The target was a DUF6876 domain-containing protein from Chryseobacterium sp.

Target sequence: MKNPGISANEFYNHLSGTEQYYTYFFGFVFTDGVKIIAEEEQCFWLIDCIVSYQLSEKFRQEEFQVWKLERVKETQFRLTATDGNNKVLATQDIPFSDFFFNEFTIWKEGNVLLLPIEH

Starting minibinder sequence: MEVSPTLIEAMALTYREIYGGDDEEEFEEFAEEAVKALSRYVKLSEDELEEIVELLSELAGVRFRYRRRR

Predicted starting complex, target first:
């Protein structure tokens, strides 16, 4: 049952592998799972945010990144990037989004954007 | 592949978060790298590049005027 109280990752937990990769800007590719969620939840703007940070060497040099979108309240969100070891790389306030779920996590490994479950 | 408004907005938000300032020289360097990166995936005319940089500058809150290079 679709419920904002669970994460997007939990709702889409059947997207556990990918058959192909899709080319995006700045040399990135994303998986079937990322593509499906971005289309279904209309959140390519989140992918745009993630790849835009990679224009900076600070982020490009971080091979592994955990990107988490979290609802603060109502339509307000916060996007946080870490290196997977609790080092915060970025915190971006998102003042308005109609994203349905309270939480959504995407991993960046090298030039690949994927869901944690697709690892 | 098209350069969408949401990508330009994302780049502007990213610039503000990483650099935080209204330094014209820092913005010029960022804009040159962004244009270079975009140009690898989309053929952009000089007019289109100017429009993208002007919009990026406006969204980032930086007073900057794009100057064509020869």
């Amino acid at each position: 049952m679709k419920n904002p109280g669970i994460s997007a990752n939990e709702f889409y937990n059947h997207l556990s592998g990918t058959e192909q990769y899709y080319t995006y800007f700045f040399g990135f590719v994303f998986t079937d799972g990322v593509k499906i969620i971005a289309e279904e939840e209309q959140c390519f703007w989140l992918i745009d945010c993630i790849v835009s940070y990679q224009l900076s060497e600070k982020f490009r040099q971080e091979e592994f990144q955990v990107w988490k979108l979290e609802r603060v309240k109502e339509t307000q969100f916060r996007l946080t990037a870490t290196d997977g070891n609790n080092k915060v790389l970025a915190t971006q306030d998102i003042p308005f989004s109609d994203f349905f779920f309270n939480e959504f996590t995407i991993w960046k490994e090298g030039n690949v954007l994927l869901l944690p479950i697709e690892h | 592949m098209e350069v969408s408004p949401t990508l330009i907005e994302a780049m502007a938000l990213t610039y503000r978060e990483i650099y935080g300032g209204d330094d014209e020289e820092e913005f010029e360097e960022f804009a040159e790298e962004a244009v270079k990166a975009l140009s690898r995936y989309v053929k952009l005319s000089e007019d289109e590049l100017e429009e993208i940089v002007e919009l990026l500058s406006e969204l980032a809150g930086v007073r900057f005027r794009y100057r064509r290079r020869r």

Every structure and effect described here was predicted by computation, and none was measured.

The first variant put phenylalanine in place of the binder's Leu7 and leucine in place of Val42. Its predicted association with the target was on par with that of the starting design, which remained the incumbent. In the binder's first helix, Leu7 had lain against target Phe25 and Asp48, with a backbone hydrogen bond to the latter. The larger ring also reached target Phe26 and Val51, but that bond disappeared, and Leu42 only grazed Phe25, where the loop valine had packed. Binder Thr6, Glu17 and Tyr41 lost contacts too, so gains and losses may have cancelled.

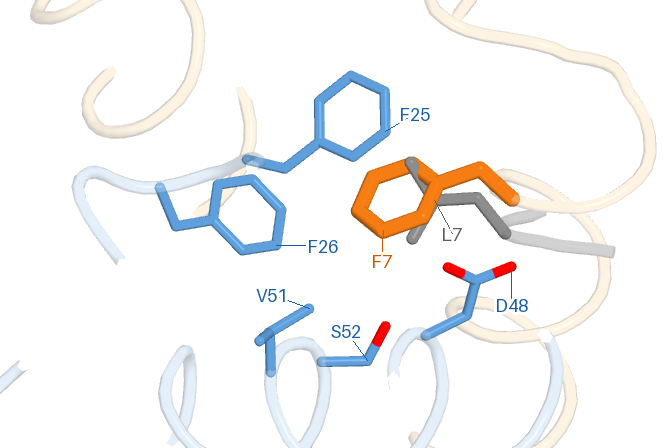
Phenylalanine in place of Leu7 near target Phe25, Phe26, Asp48 and Val51, with the old side chain gray, the new one orange and target residues blue. Throughout, dashed lines are the polar contacts of just the one model drawn; some don't hold up in repeat predictions, and the text doesn't count them.

Next came leucine in place of binder Glu17. Binding-wise, this variant was predicted to be impaired, and it was dropped. The glutamate, in the first helix, had rested against target Tyr53, whereas the leucine variant could not be placed reliably on the target. A polar tip may suit this position better than a purely hydrocarbon one.

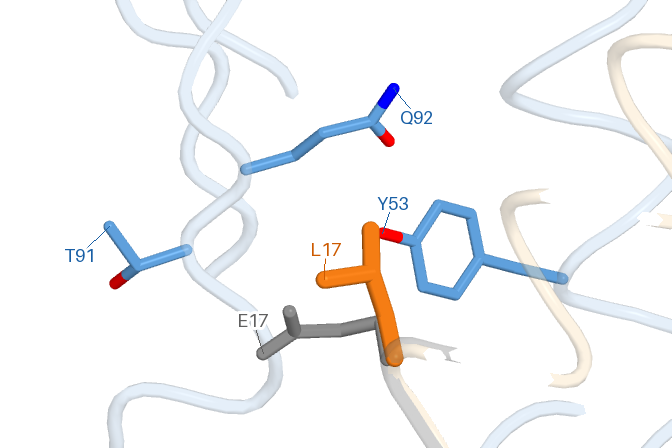
Leucine in place of Glu17, with target Tyr53, Thr91 and Gln92.

The binder with alanine in place of Leu7 and glutamine in place of Glu17 was expected to bind much less avidly than the incumbent, and was set aside. No dependable arrangement of the complex emerged. Alanine is probably too short to cover target Phe25 and Asp48 as leucine had, but the charge beside target Tyr53 vanished at the same time, so neither swap could be blamed alone.

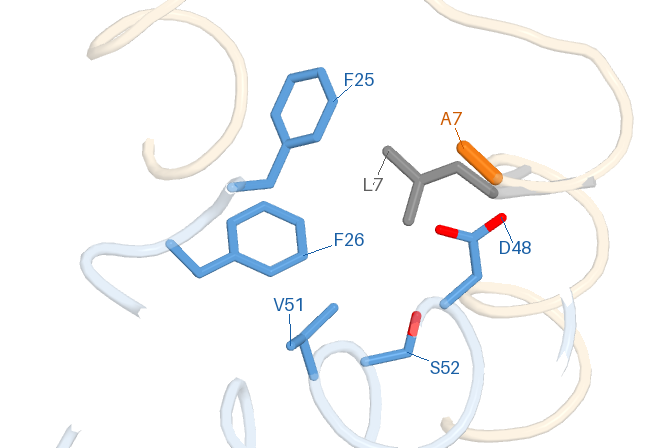
Alanine in place of Leu7, laid onto the earlier design's pose, with target Phe25, Phe26 and Asp48.

For the binder carrying glutamate in place of Leu13, the predicted association was favored over the incumbent's, and this variant took over. The leucine, in the first helix, had only brushed Gln92 on a target strand, while the glutamate settled against it. A polar side chain plausibly made a better neighbor for the glutamine amide, although no hydrogen bond was seen.

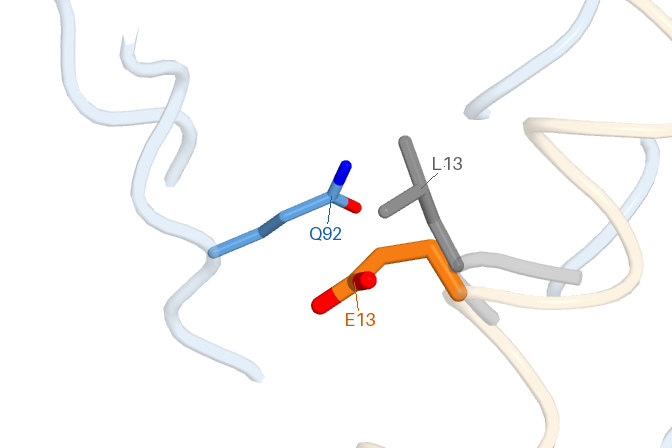
Glutamate in place of Leu13, with target Gln92.

On the Glu13 design, a variant combined alanine in place of Ser4, serine in place of Met11, glutamine in place of Ile18 and asparagine in place of Phe30. Its computed binding was severely impaired, and it was discarded. Binder Ser4 had hardly met target Asp48, but Met11 had covered target Phe26 and Leu55, Ile18 had lain against Tyr53 and Phe59, and Phe30, from the second helix, had reached Leu55. Turning these hydrophobic side chains polar together likely explained why the binder found no clear placement.

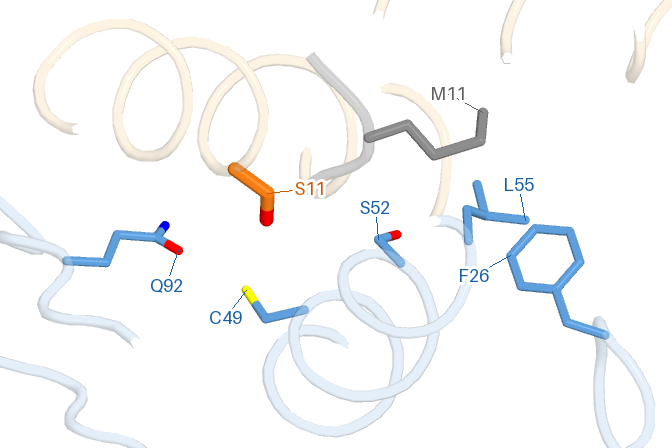
Serine in place of Met11, laid onto the earlier design's pose, with target Phe26 and Leu55.

With aspartate in place of Ala10 and glycine in place of Ala37, the binder was expected to bind far less avidly than the incumbent, which stayed. Its position on the target became uncertain. Ala10 had nestled against target Asp48 and Cys49, where an aspartate would bring bulk and a repelling charge. Glycine removed the methyl group that had met target Phe26 and may have loosened the second helix. Either swap could have been responsible.

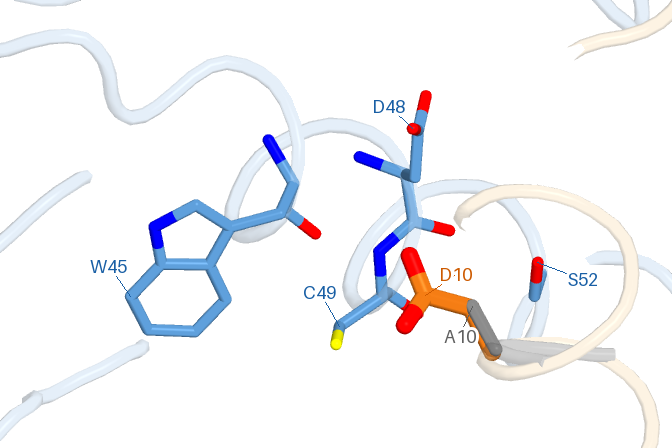
Aspartate in place of Ala10, laid onto the earlier design's pose, with target Trp45, Asp48 and Cys49.

For the binder carrying isoleucine in place of Tyr41, the modelled association was strongly disfavored relative to the incumbent's, and the swap was rejected. From the second helix, the tyrosine had leaned on target Phe25 and Phe26 and hydrogen-bonded to the backbone of Gly27. The variant yielded no trustworthy complex. Isoleucine cannot form that side-chain bond, and it branches close to the backbone, so the cause might have been either the missing tyrosine or the awkward shape replacing it.

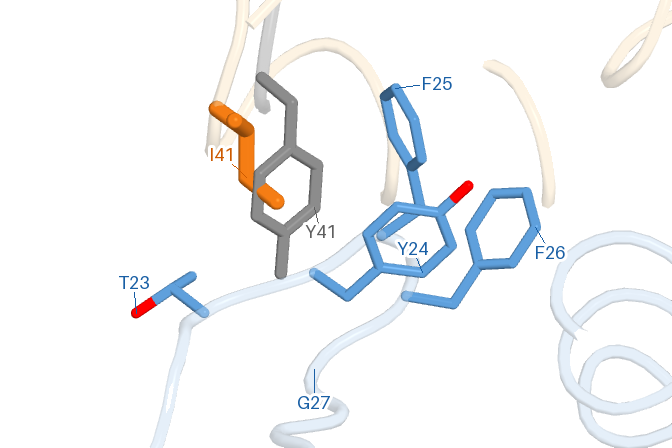
Isoleucine in place of Tyr41, with target Phe25, Phe26 and Gly27.

Aspartate in place of binder Glu2 followed. In predicted binding this variant was impaired, so the glutamate stayed. Both residues, in the binder's opening loop, made only glancing contact with target Phe25, and the contacts did not explain the decline.

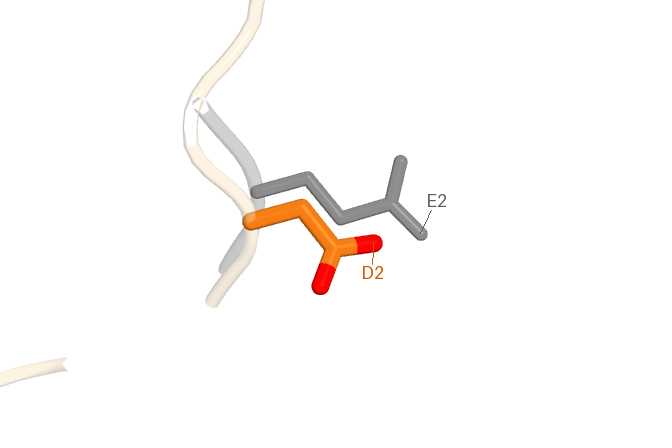
Aspartate in place of Glu2, with no target residue close enough to be drawn.

The binder with proline in place of Ala10, glutamine in place of Glu17, glutamine in place of Leu38 and arginine in place of Tyr41 was expected to bind much less avidly than the incumbent. It had no convincing placement and was dropped. Proline probably distorted the first helix where it met target Asp48 and Cys49. Binder Leu38 and Tyr41 had both covered target Phe25 and Phe26, which now lost those partners to more polar ones, and Glu17 had touched target Tyr53 and Gln92. The individual effects could not be separated.

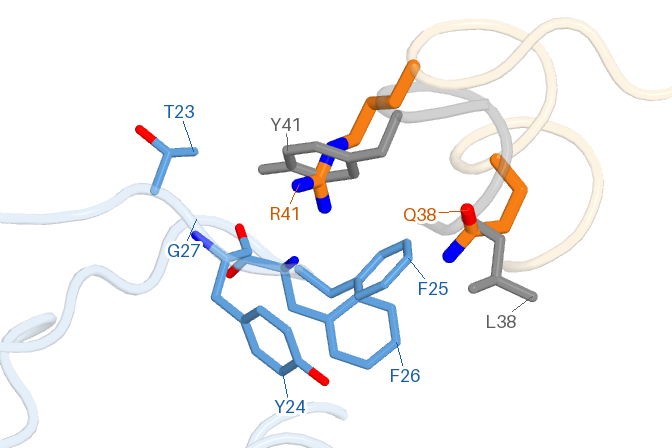
Arginine in place of Tyr41 and glutamine in place of Leu38, laid onto the earlier design's pose, with target Phe25, Phe26 and Gly27.

Another variant carried alanine in place of Glu2, glutamate in place of Ala10, leucine in place of Ile18 and tyrosine in place of Phe30. Its predicted association was heavily disfavored relative to the incumbent's, and nothing was kept. The complex was poorly defined. Binder position 2 had been marginal, and the swaps facing target Tyr53, Phe59 and Leu55 were fairly conservative. Suspicion therefore fell on binder Glu10, again an acid beside target Asp48, though it was never tested alone.

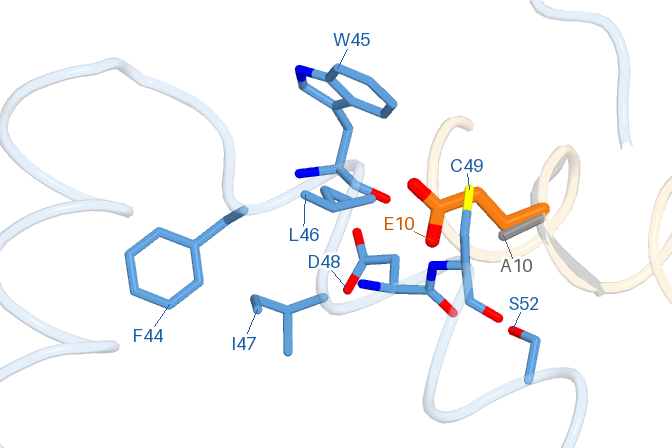
Glutamate in place of Ala10, laid onto the earlier design's pose, with target Trp45, Asp48, Cys49 and Ser52.

Tyrosine in place of Met1, lysine in place of Glu2, methionine in place of Ile18 and tryptophan in place of Tyr41 were then tried together. Computed binding was greatly impaired, and the incumbent stood. Binder Met1 had lain on target Tyr24 and Phe25, and Tyr41 on Phe25 and Phe26, so larger rings at both positions may have crowded that patch. With no reliable structure, the charge reversal near target Phe25 and the swap facing Tyr53 and Phe59 could not be ruled out.

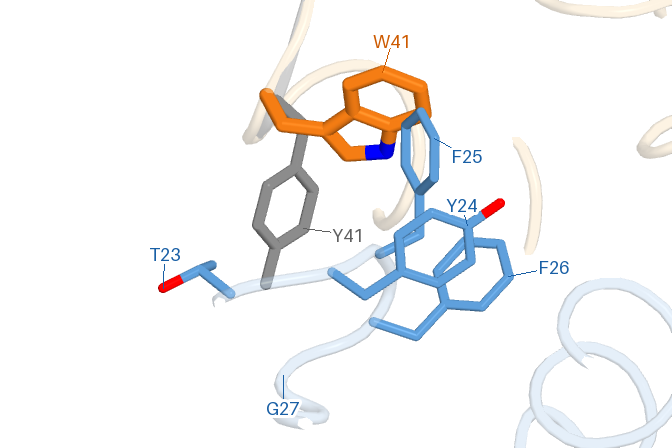
Tryptophan in place of Tyr41, laid onto the earlier design's pose, with target Tyr24, Phe25, Phe26 and Gly27.

The binder with leucine in place of Met1 and valine in place of Thr14 was expected to bind far more avidly than the incumbent, and replaced it. Both positions kept their partners: Leu1 lay on target Tyr24 and Phe25, and Val14, in the first helix, on Ser52 and Tyr53. Valine exchanges threonine's hydroxyl for a methyl, perhaps sparing the cost of burying a polar group, while leucine is less flexible than methionine. The gain belonged to the pair, and came even though binder Phe30 lost touch with target Leu55.

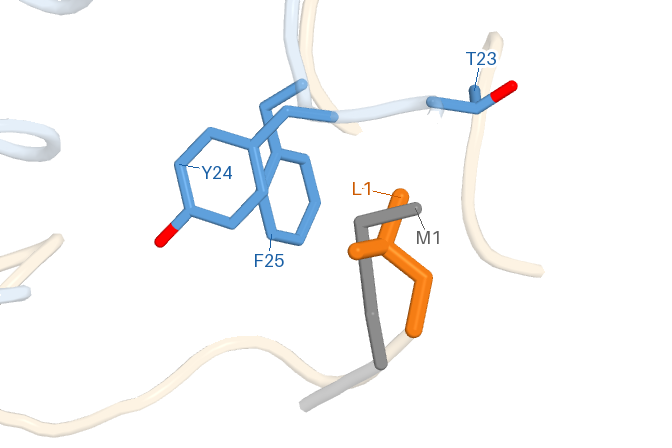
Leucine in place of Met1, with target Thr23, Tyr24 and Phe25.

Onto that design went serine in place of Thr6, lysine in place of Glu17, alanine in place of Tyr41 and proline in place of Arg63. The predicted association was favored over the incumbent's, and all four swaps were carried forward. Binder Ser6 kept the hydrogen bond to target Asp48 but no longer touched Trp45. Lys17 traded the glutamate's contact with target Tyr53 for one with Gln92 and a hydrogen bond to the Thr91 backbone. Position 63 had no consistent target contact before or after.

Binder Ala41 retained only the contact with target Phe25, giving up Phe26 and Gly27. Meanwhile binder Leu7 and Met11 gained contact with Phe26, and Leu7 lost its backbone bond to Asp48. No single swap could take the credit, but tyrosine was dispensable in this setting, suggesting that isoleucine's shape had been part of the earlier problem.

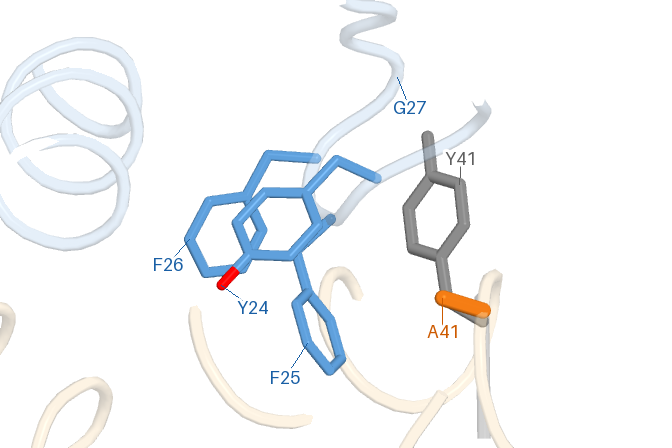
Alanine in place of Tyr41, with target Phe25, Phe26 and Gly27.

The next variant had arginine in place of the new Lys17. Its predicted binding was essentially unchanged, and lysine stayed. Arginine made the same hydrogen bond to the target's Thr91 backbone and lay against Gln92 likewise, so either long, basic side chain seemed to serve.

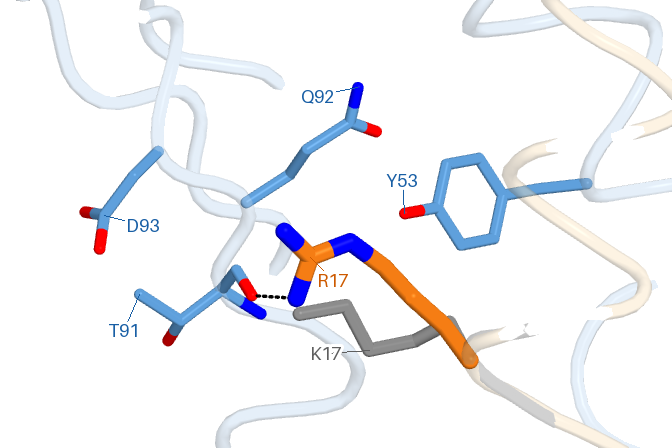
Arginine in place of Lys17, with target Tyr53, Thr91, Gln92 and Asp93.

The binder with arginine in place of Lys17 and glutamate in place of Ile18 was expected to bind about as avidly as the incumbent, which was retained. Arginine again reproduced the lysine's contacts. Binder Ile18 by now only skimmed target Tyr53, Ser56 and Phe59, whereas glutamate lay against Tyr53 and Phe59 and formed a salt bridge with Lys58. The cost of shedding water from the charges may have offset that pairing.

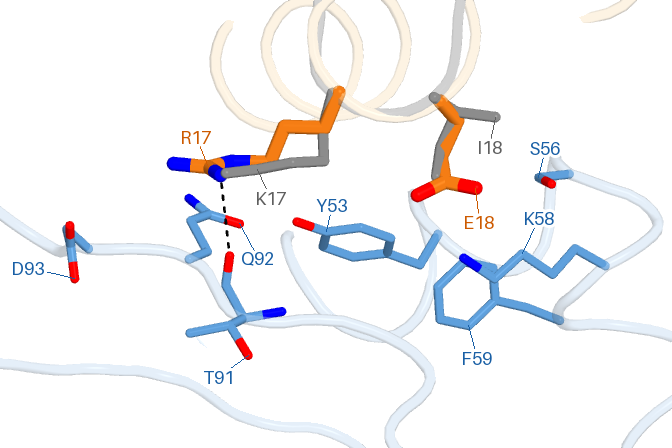
Glutamate in place of Ile18 and arginine in place of Lys17, with target Tyr53, Lys58, Phe59, Thr91 and Gln92.

For the binder carrying glutamate in place of Ile18 and leucine in place of Arg40, the modelled association was on par with the incumbent's, and neither swap was adopted. Glu18 again paired with target Lys58, this time resting on Ser56 and Phe59. Position 40, in the second helix, made no lasting target contact as either residue. The salt bridge once more brought no evident gain.

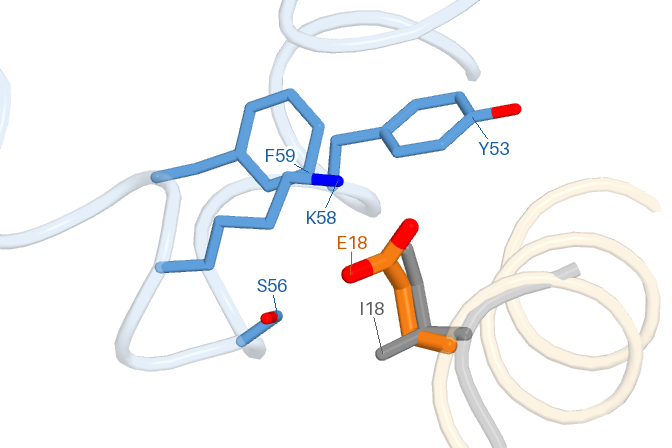
Glutamate in place of Ile18, with target Tyr53, Ser56, Lys58 and Phe59.

The best design overall carried Leu1, Ser6, Glu13, Val14, Lys17, Ala41 and Pro63. It was predicted to bind far better than the starting design, with a confidently modelled interface.

Final sequence: LEVSPSLIEAMAEVYRKIYGGDDEEEFEEFAEEAVKALSRAVKLSEDELEEIVELLSELAGVPFRYRRRR

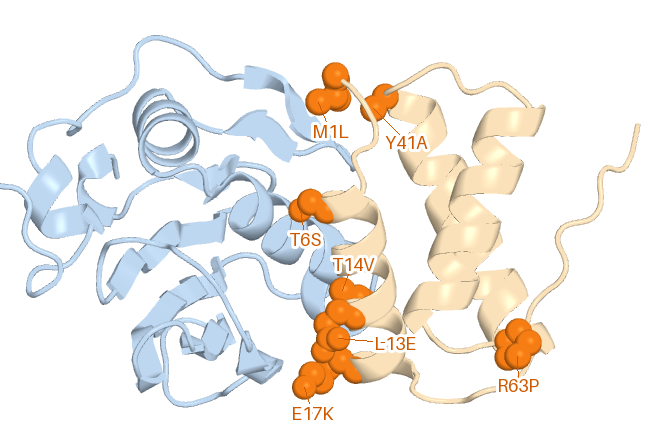
The whole final complex, with the target pale blue, the binder pale orange and the side chains that differ from the start as orange spheres.

The predictions favored hydrophobic cover for the target's Tyr24, Phe25 and Phe26, supplied by binder Leu1, Val3, Leu7, Met11, Ala37, Leu38, Ala41 and Val42. Along the target helix, they favored a hydroxyl at binder position 6 for Asp48, a small alanine at 10 against Asp48 and Cys49, valine at 14 against Ser52 and Tyr53, and Met11 reaching Leu55. At the target strand, they favored glutamate at 13 beside Gln92 and lysine or arginine at 17 for the Thr91 backbone. Binder position 18 accepted isoleucine or glutamate about equally.

The single swaps predicted to hurt were leucine at 17, isoleucine at 41 and aspartate at 2. Combined swaps argued, less certainly, against acids or proline at 10, larger rings at 1 and 41, and small or polar replacements for the hydrophobic side chains at 7, 11 and 38.